# Mutations in a minibinder against a head-tail adaptor protein

The target is the head-tail adaptor protein from an Armatimonadota bacterium.

Target sequence: MIARAFLNYWLRRYGESFQVGAQTHRGVFFQPPGGLLRWLFTQTELDALPRPLWAAAVAHTVNLPQNTTLLWRGATYRVVRTVEFRLNDAPVYRLVLLQPVGA

Starting binder sequence: DKLEELFKRFDEVVKKEGVEERPKGLLLFYEEKEGEKPSDKPSIAAPFRKKNTRRYVYIKVSEDGTIDVIEEEIEEQ

The predicted pose of the binder on its target:
């Protein structure tokens, strides 16, 4: 399936390490553009999300529940929302939405 | 090899579009075409920011290996 192959390719090409406690994971980090957010969420949900908003795409095997904190590039982020993308009830990857946390 | 050629073609499209190398997301979806049954095979797309602008494009890869560049939008949260 081409979609899974591209996910793996993108994680290898654009992925960066981040830490959750003692564990290290890989993800593709970005600031999501408004078009992506409007595709994923209703306006009510968008109004409830904090700003500025970051995101990471991770393999579906990486468990990052809401309120998990992670360290990326020396900065701390809190998971405020997780979106799981599925095909025929099989998970493929997750987007985690991230709020920067003050020092 | 077909996948490696597809990745190379994808990279060539990214370079041609003059976008920042890092994607701004990842979308996974099933396509619908007028007058046809919805596809049961997914497409994948990523938004990329056009260099020196606040605009982005989606670069889409269909399950048949077709690569399309979809409408430029203003980058807003």
């Amino acid at each position: 399936m081409i979609a899974r192959a591209f996910l793996n390719y993108w994680l290898r090409r654009y992925g960066e390490s981040f830490q959750v406690g003692a564990q290290t994971h890989r993800g593709v980090f970005f600031q999501p553009p408004g078009g992506l957010l409007r595709w994923l969420f209703t306006q009510t949900e968008l109004d409830a999300l904090p700003r500025p908003l970051w995101a990471a795409a991770v393999a579906h095997t990486v468990n990052l529940p809401q309120n998990t904190t992670l360290l990326w590039r020396g900065a701390t982020y809190r998971v405020v929302r997780t979106v799981e993308f599925r095909l025929n009830d099989a998970p493929v990857y997750r987007l985690v939405l991230l709020q920067p946390v003050g020092a | 090899d077909k996948l490696e050629e597809l990745f190379k073609r994808f990279d060539e499209v990214v370079k041609k579009e003059g976008v920042e190398e890092r994607p701004k997301g990842l979308l996974l979806f099933y396509e619908e075409k007028e007058g046809e049954k919805p596809s049961d095979k997914p497409s994948i797309a990523a938004p990329f920011r056009k260099k020196n602008t606040r605009r982005y494009v989606y670069i889409k890869v269909s399950e048949d290996g077709t690569i399309d560049v979809i409408e430029e939008e203003i980058e807003e949260q």

All structures and binding effects described here are computed predictions, and none has been measured.

## Helix 1 and strands 1 and 2

Step 1 introduces F7→Y/Y30→Q into the binder, and the result is superior to the start by the score. In helix 1, Y7 keeps the ring contacts with target A5, F6 and Y9 and adds a hydrogen bond to the A5 backbone, presumably through its hydroxyl. In the loop after strand 1, Q30 trades the tyrosine's packing against target L87 for hydrogen bonds to target N88. Either mutation could account for the gain, and both are carried into the running best.

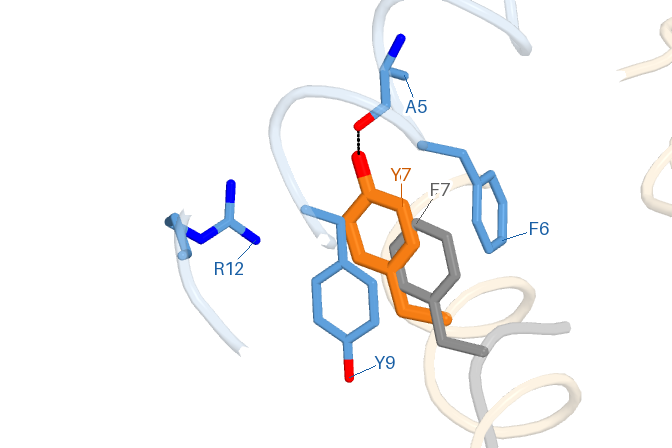
Binder F7→Y beside target A5, F6, Y9 and R12, with the old side chain gray, the new one orange and target residues blue. Only one of the repeated predictions is pictured each time, with dashes for its possible hydrogen bonds; some don't hold up in repeat predictions, and the text doesn't count them.

Step 2, L27→I in strand 1, leaves the score essentially unchanged and is not kept. Both isomers lie against target L36 and W39, so this hydrophobic patch seems to accept either shape.

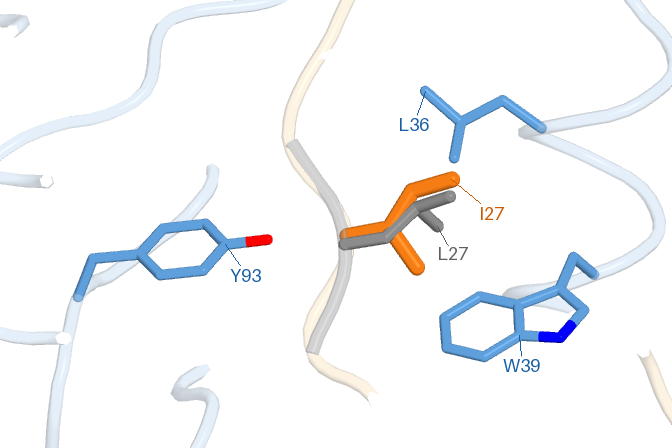
Binder L27→I with target L36, W39 and Y93.

In step 3, F48→R in strand 2 is far inferior by the score and is discarded. Binder F48 rests against target Y14, whereas the arginine variant cannot be placed reliably on the target. A flexible, charged side chain may be unable to supply the packing of an aromatic ring.

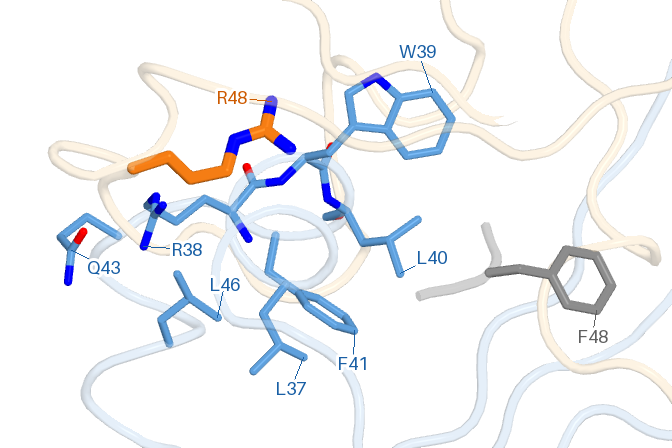
Binder F48→R, overlaid on the earlier design's pose, with target residues including L37, R38, W39 and L40.

Step 4 makes Y7→P, which is far inferior by the score, so Y7 stays. Proline still reaches target Y9 but loses the packing against target A5 and F6 and the hydrogen bond to A5. Lacking a backbone amide hydrogen, it probably also disturbs helix 1.

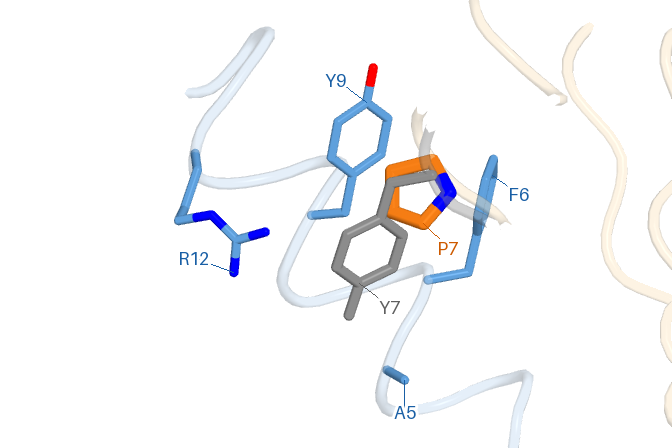
Binder Y7→P with target A5, F6, Y9 and R12.

## Around target W10, L87, I2 and Y9

With L26→I in strand 1, step 5 is superior by the score and becomes the running best. Like leucine, I26 contacts target W10, A57 and Y93, and its backbone hydrogen-bonds to Y93. These unchanged contacts do not explain the gain, although the preference of β-branched residues for strands may contribute.

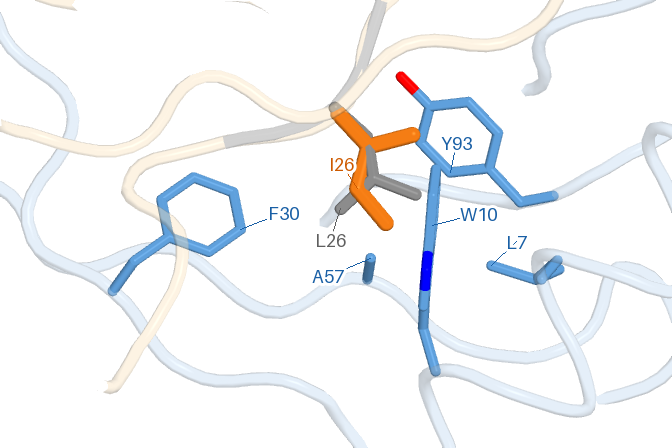
Binder L26→I among target L7, W10, F30, A57 and Y93.

Step 6, S43→G in strand 2, is level with the running best by the score and is not adopted. Both residues only graze target L87. Elsewhere, binder E63 gains a contact with that leucine while binder L28 loses one.

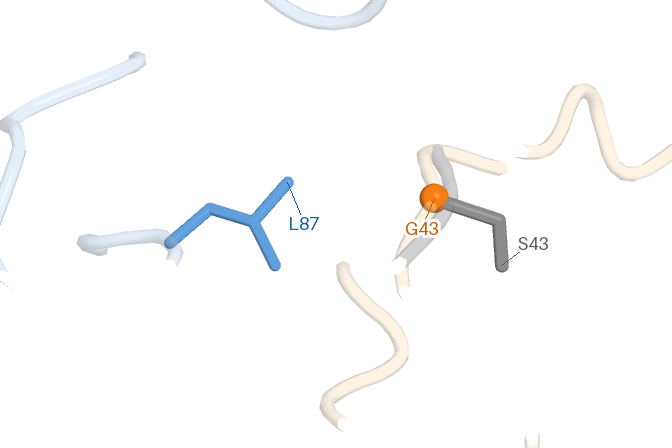
Binder S43→G near target L87.

The score is similarly unmoved in step 7 by G65→M in strand 4, and glycine remains. Methionine turns a marginal approach to target I2 into a packing contact, but this brings no evident gain in predicted binding.

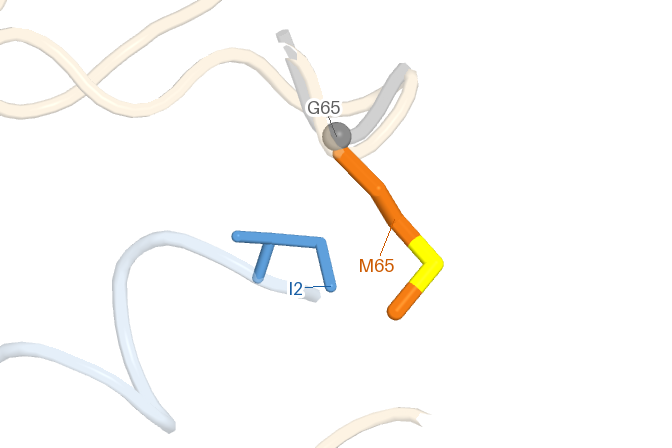
Binder G65→M near target I2.

Step 8 tests D11→L in helix 1, which proves far inferior by the score and is dropped. Aspartate lies against target Y9, hydrogen-bonds to it and forms a salt bridge with target R13. The variant has no dependable binding mode, plausibly because a leucine side chain can make neither polar interaction.

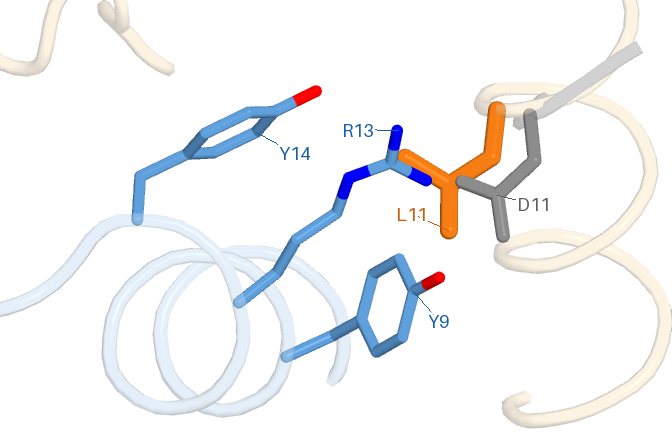
Binder D11→L, overlaid on the earlier design's pose, with target Y9, R13 and Y14.

## Side chains along the binder's strands

Step 9 combines F48→L/T66→D and is inferior by the score, so neither is kept. Binder L48 scarcely reaches target Y14, while position 66 in strand 4 has no stable target contact before or after. Other contacts also disappear, including that of binder L6 with target I2 and the backbone hydrogen bond between binder E75 and target G34. Loss of the ring is a plausible cause, but the two mutations are not separated.

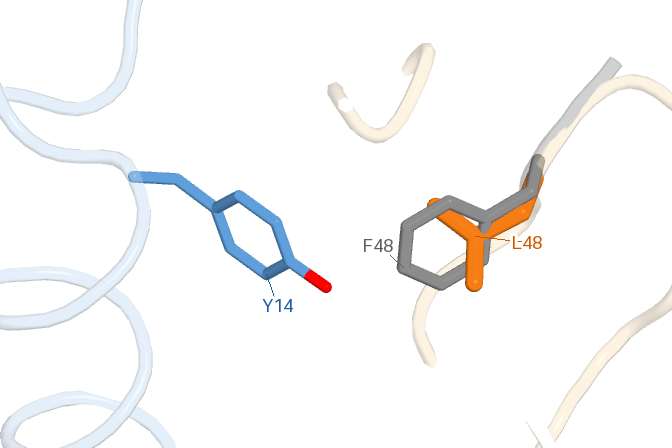
Binder F48→L beside target Y14.

In step 10, Y7→M/L28→V is inferior by the score and leaves the running best in place. M7 preserves packing against target A5, F6 and Y9 but lacks the hydrogen bond to A5. In strand 1, the shorter V28 retains target F85, L87, V92 and Y93 but no longer reaches target R86. Either loss may matter.

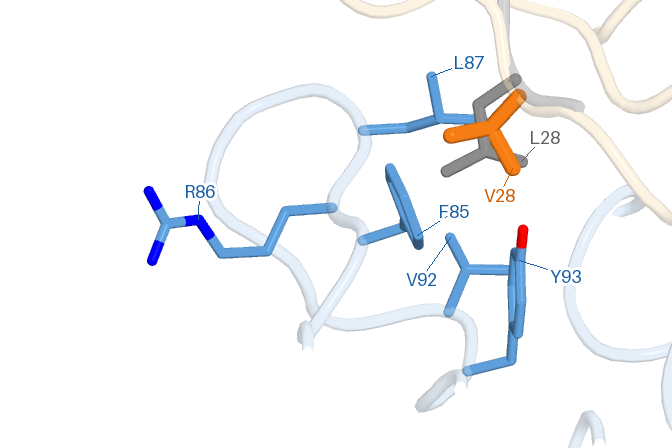
Binder L28→V with target F85, R86, L87, V92 and Y93.

Step 11 pairs L28→E/F48→L, is far inferior by the score and is discarded. No reliable complex is predicted. Glutamate would bring a charge to the largely hydrophobic patch around target F85, L87 and V92, which is probably unfavorable, but the ring that meets target Y14 is removed at the same time.

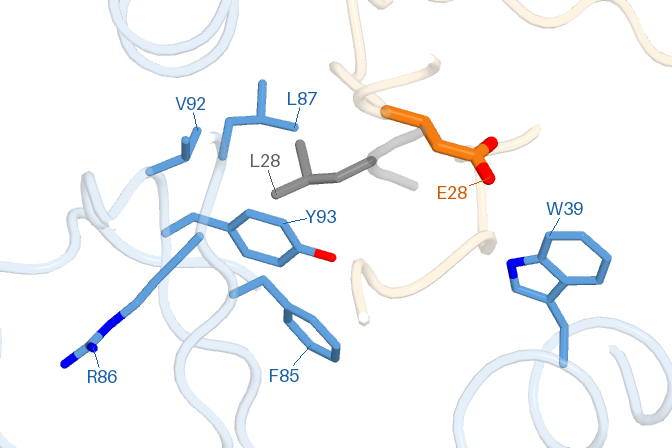
Binder L28→E, overlaid on the earlier design's pose, with target residues including F85, L87, V92 and Y93.

Step 12 introduces P47→I in strand 2, which is superior by the score and joins the running best. The proline has no persistent target contact in the preceding design, whereas isoleucine packs against target L36. Nearby, binder I44 gains target Y93, binder I26 and L28 lose target A57 and Y93 respectively, and binder Q30 shifts a hydrogen bond from the backbone of target N88 to that of R86. The benefit may reflect the new hydrophobic contact, a more regular strand, or both.

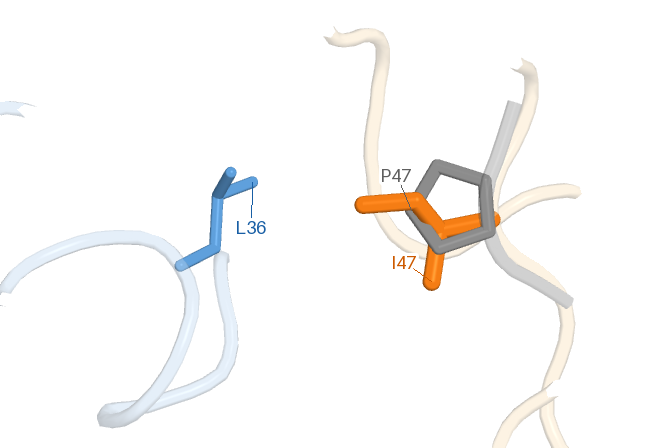
Binder P47→I beside target L36.

## The binder's loops and strands 2 to 4

In step 13, the loop mutation E21→D is neutral by the score and is not retained. Either acidic residue makes only glancing contact with target Y14, so side-chain length seems to matter little here.

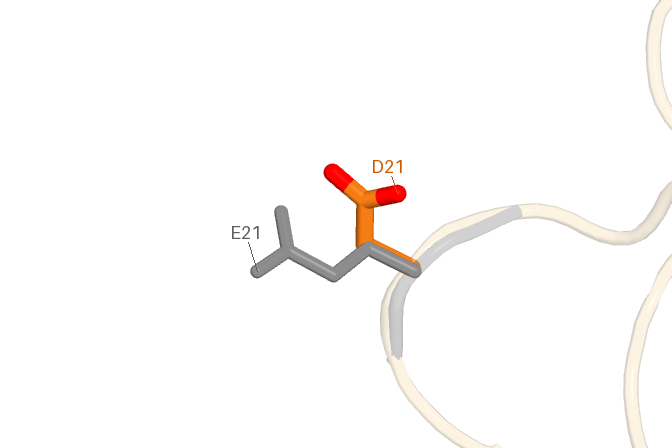
Binder E21→D, with no target residue close enough to be drawn.

Step 14, A46→L in strand 2, is comparable to the running best by the score, and alanine stays. Leucine keeps the contact with target W10 and extends to target Y14. Losses elsewhere, including binder L27 against target L36 and binder I74 against target P33, may offset the added packing.

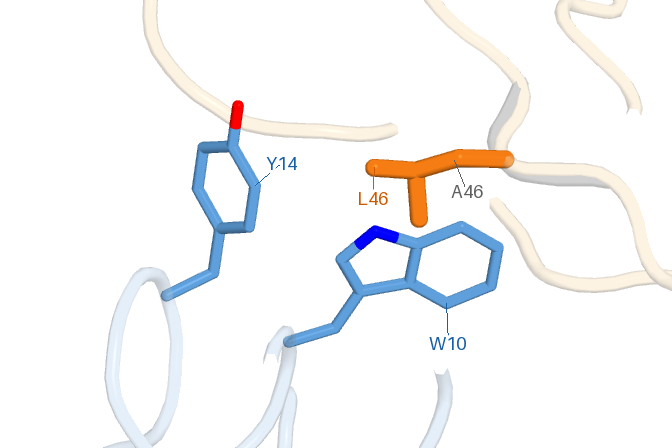
Binder A46→L with target W10 and Y14.

Step 15 places E75→L in the C-terminal loop, and the variant is far inferior by the score and is set aside. Glutamate lies along target R38 and forms a salt bridge with it, while its backbone hydrogen-bonds to the backbones of target G34 and G35. Leucine replaces these interactions with packing against target P33 and G35. The charge pair may be what holds the loop in position for its backbone bonds.

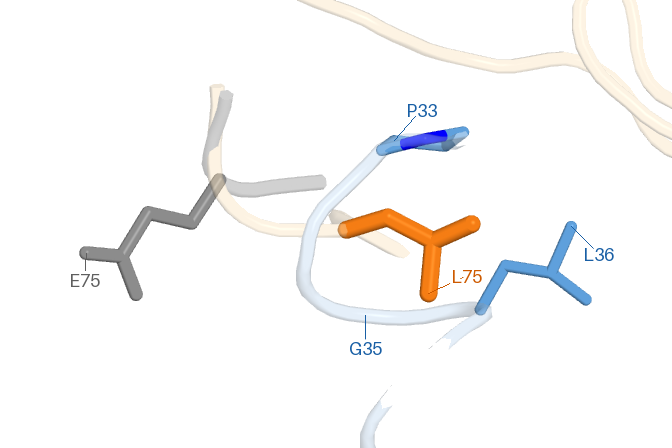
Binder E75→L, with the old binder overlaid on the new pose, beside target P33, G35 and L36.

Combining A46→L/G65→M in step 16 produces no appreciable change in the score, and the pair is not kept. Binder L46 again reaches target W10 and Y14, and binder M65 reaches target I2. Other contacts are exchanged: binder L28, for example, regains target Y93 as binder I44 loses it. Two individually neutral enlargements thus remain neutral together.

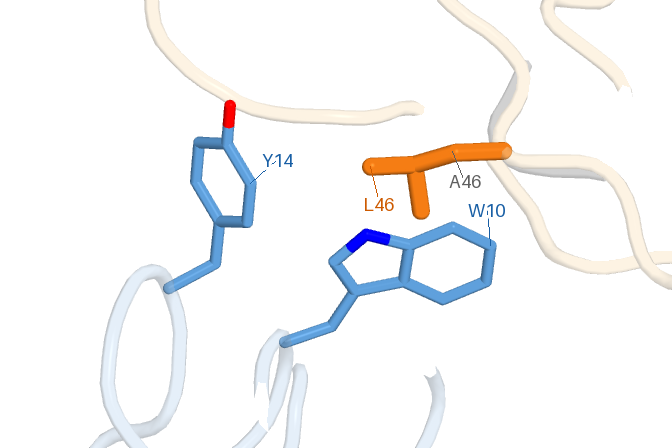
Binder A46→L in the double mutant, with target W10 and Y14.

Step 17, S62→F in strand 3, is on a par with the running best by the score and is not carried forward. Despite its size, phenylalanine only brushes target I2, as serine does. A new hydrogen bond from the backbone of binder L28 to target Y93 brings no evident benefit.

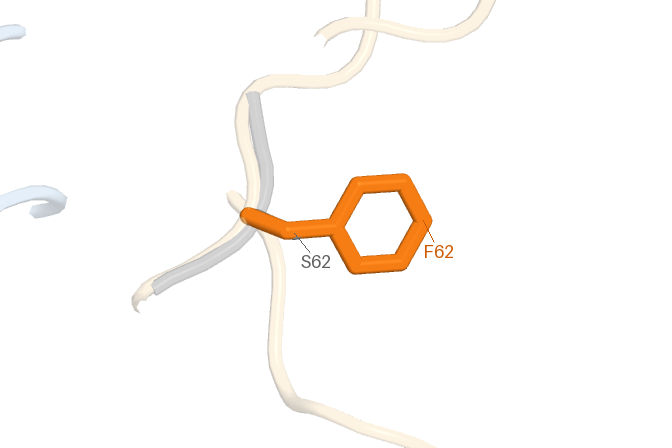
Binder S62→F, with no target residue near enough to appear.

In step 18, F48→I is far inferior by the score, so phenylalanine stays. The ring that meets target Y14 is gone, and the variant's placement on the target is uncertain. Together with the arginine and leucine variants, this suggests that hydrophobicity alone is insufficient at binder position 48. The ring may support the binder's own fold as well as the interface.

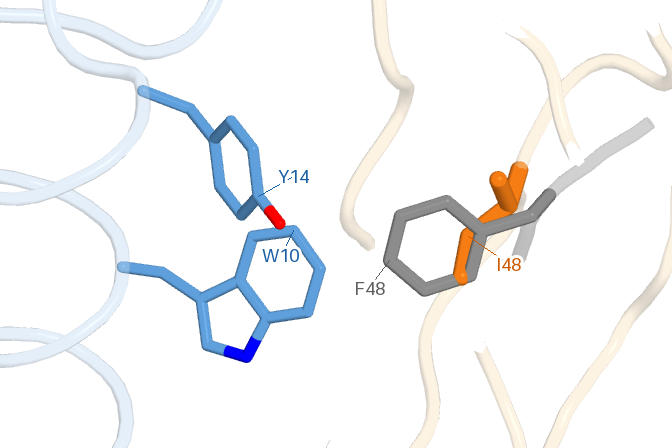
Binder F48→I with target W10 and Y14.

## The interface as a whole

The overall best design is that of step 12. It carries F7→Y/L26→I/Y30→Q/P47→I, is far superior to the start by the score, and has a confidently predicted interface.

Final binder sequence: DKLEELYKRFDEVVKKEGVEERPKGILLFQEEKEGEKPSDKPSIAAIFRKKNTRRYVYIKVSEDGTIDVIEEEIEEQ

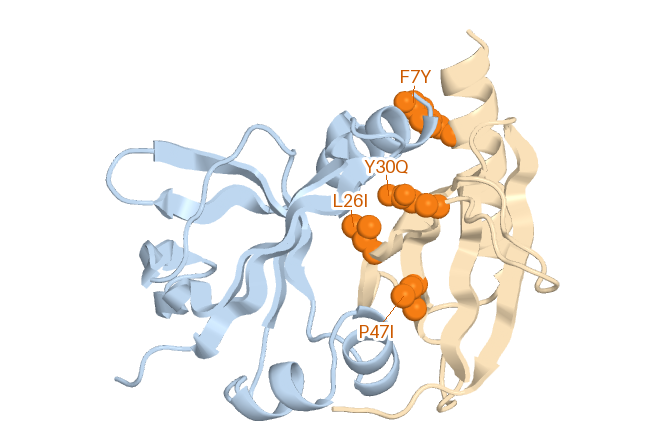
The whole final complex, with the target pale blue, the binder pale orange and the side chains that differ from the start shown as orange spheres.

The predictions favor a binder that covers the target's aromatic and aliphatic patches with hydrophobic strand residues. Isoleucine suits binder position 26, against target W10 and Y93, and position 47, against target L36. Binder position 27 accepts leucine or isoleucine beside target L36 and W39, while position 48 favors phenylalanine against target Y14. Leucine appears preferable at binder position 28, beside target F85 and V92, although its replacements are tested only in pairs.

The favored design also makes specific polar contacts. Acidic residues at binder positions 11 and 75 pair with target R13 and R38. Binder Y7 and Q30, supported as a pair, hydrogen-bond to the target backbone at A5 and R86, and the Y7 ring also covers target F6 and Y9.

The predictions argue against proline at binder position 7, leucine in place of either salt-bridging acid, removal of the ring at position 48 and, less certainly, a charge at position 28. Extra bulk at binder positions 46, 62 and 65 is tolerated but offers no gain in predicted binding.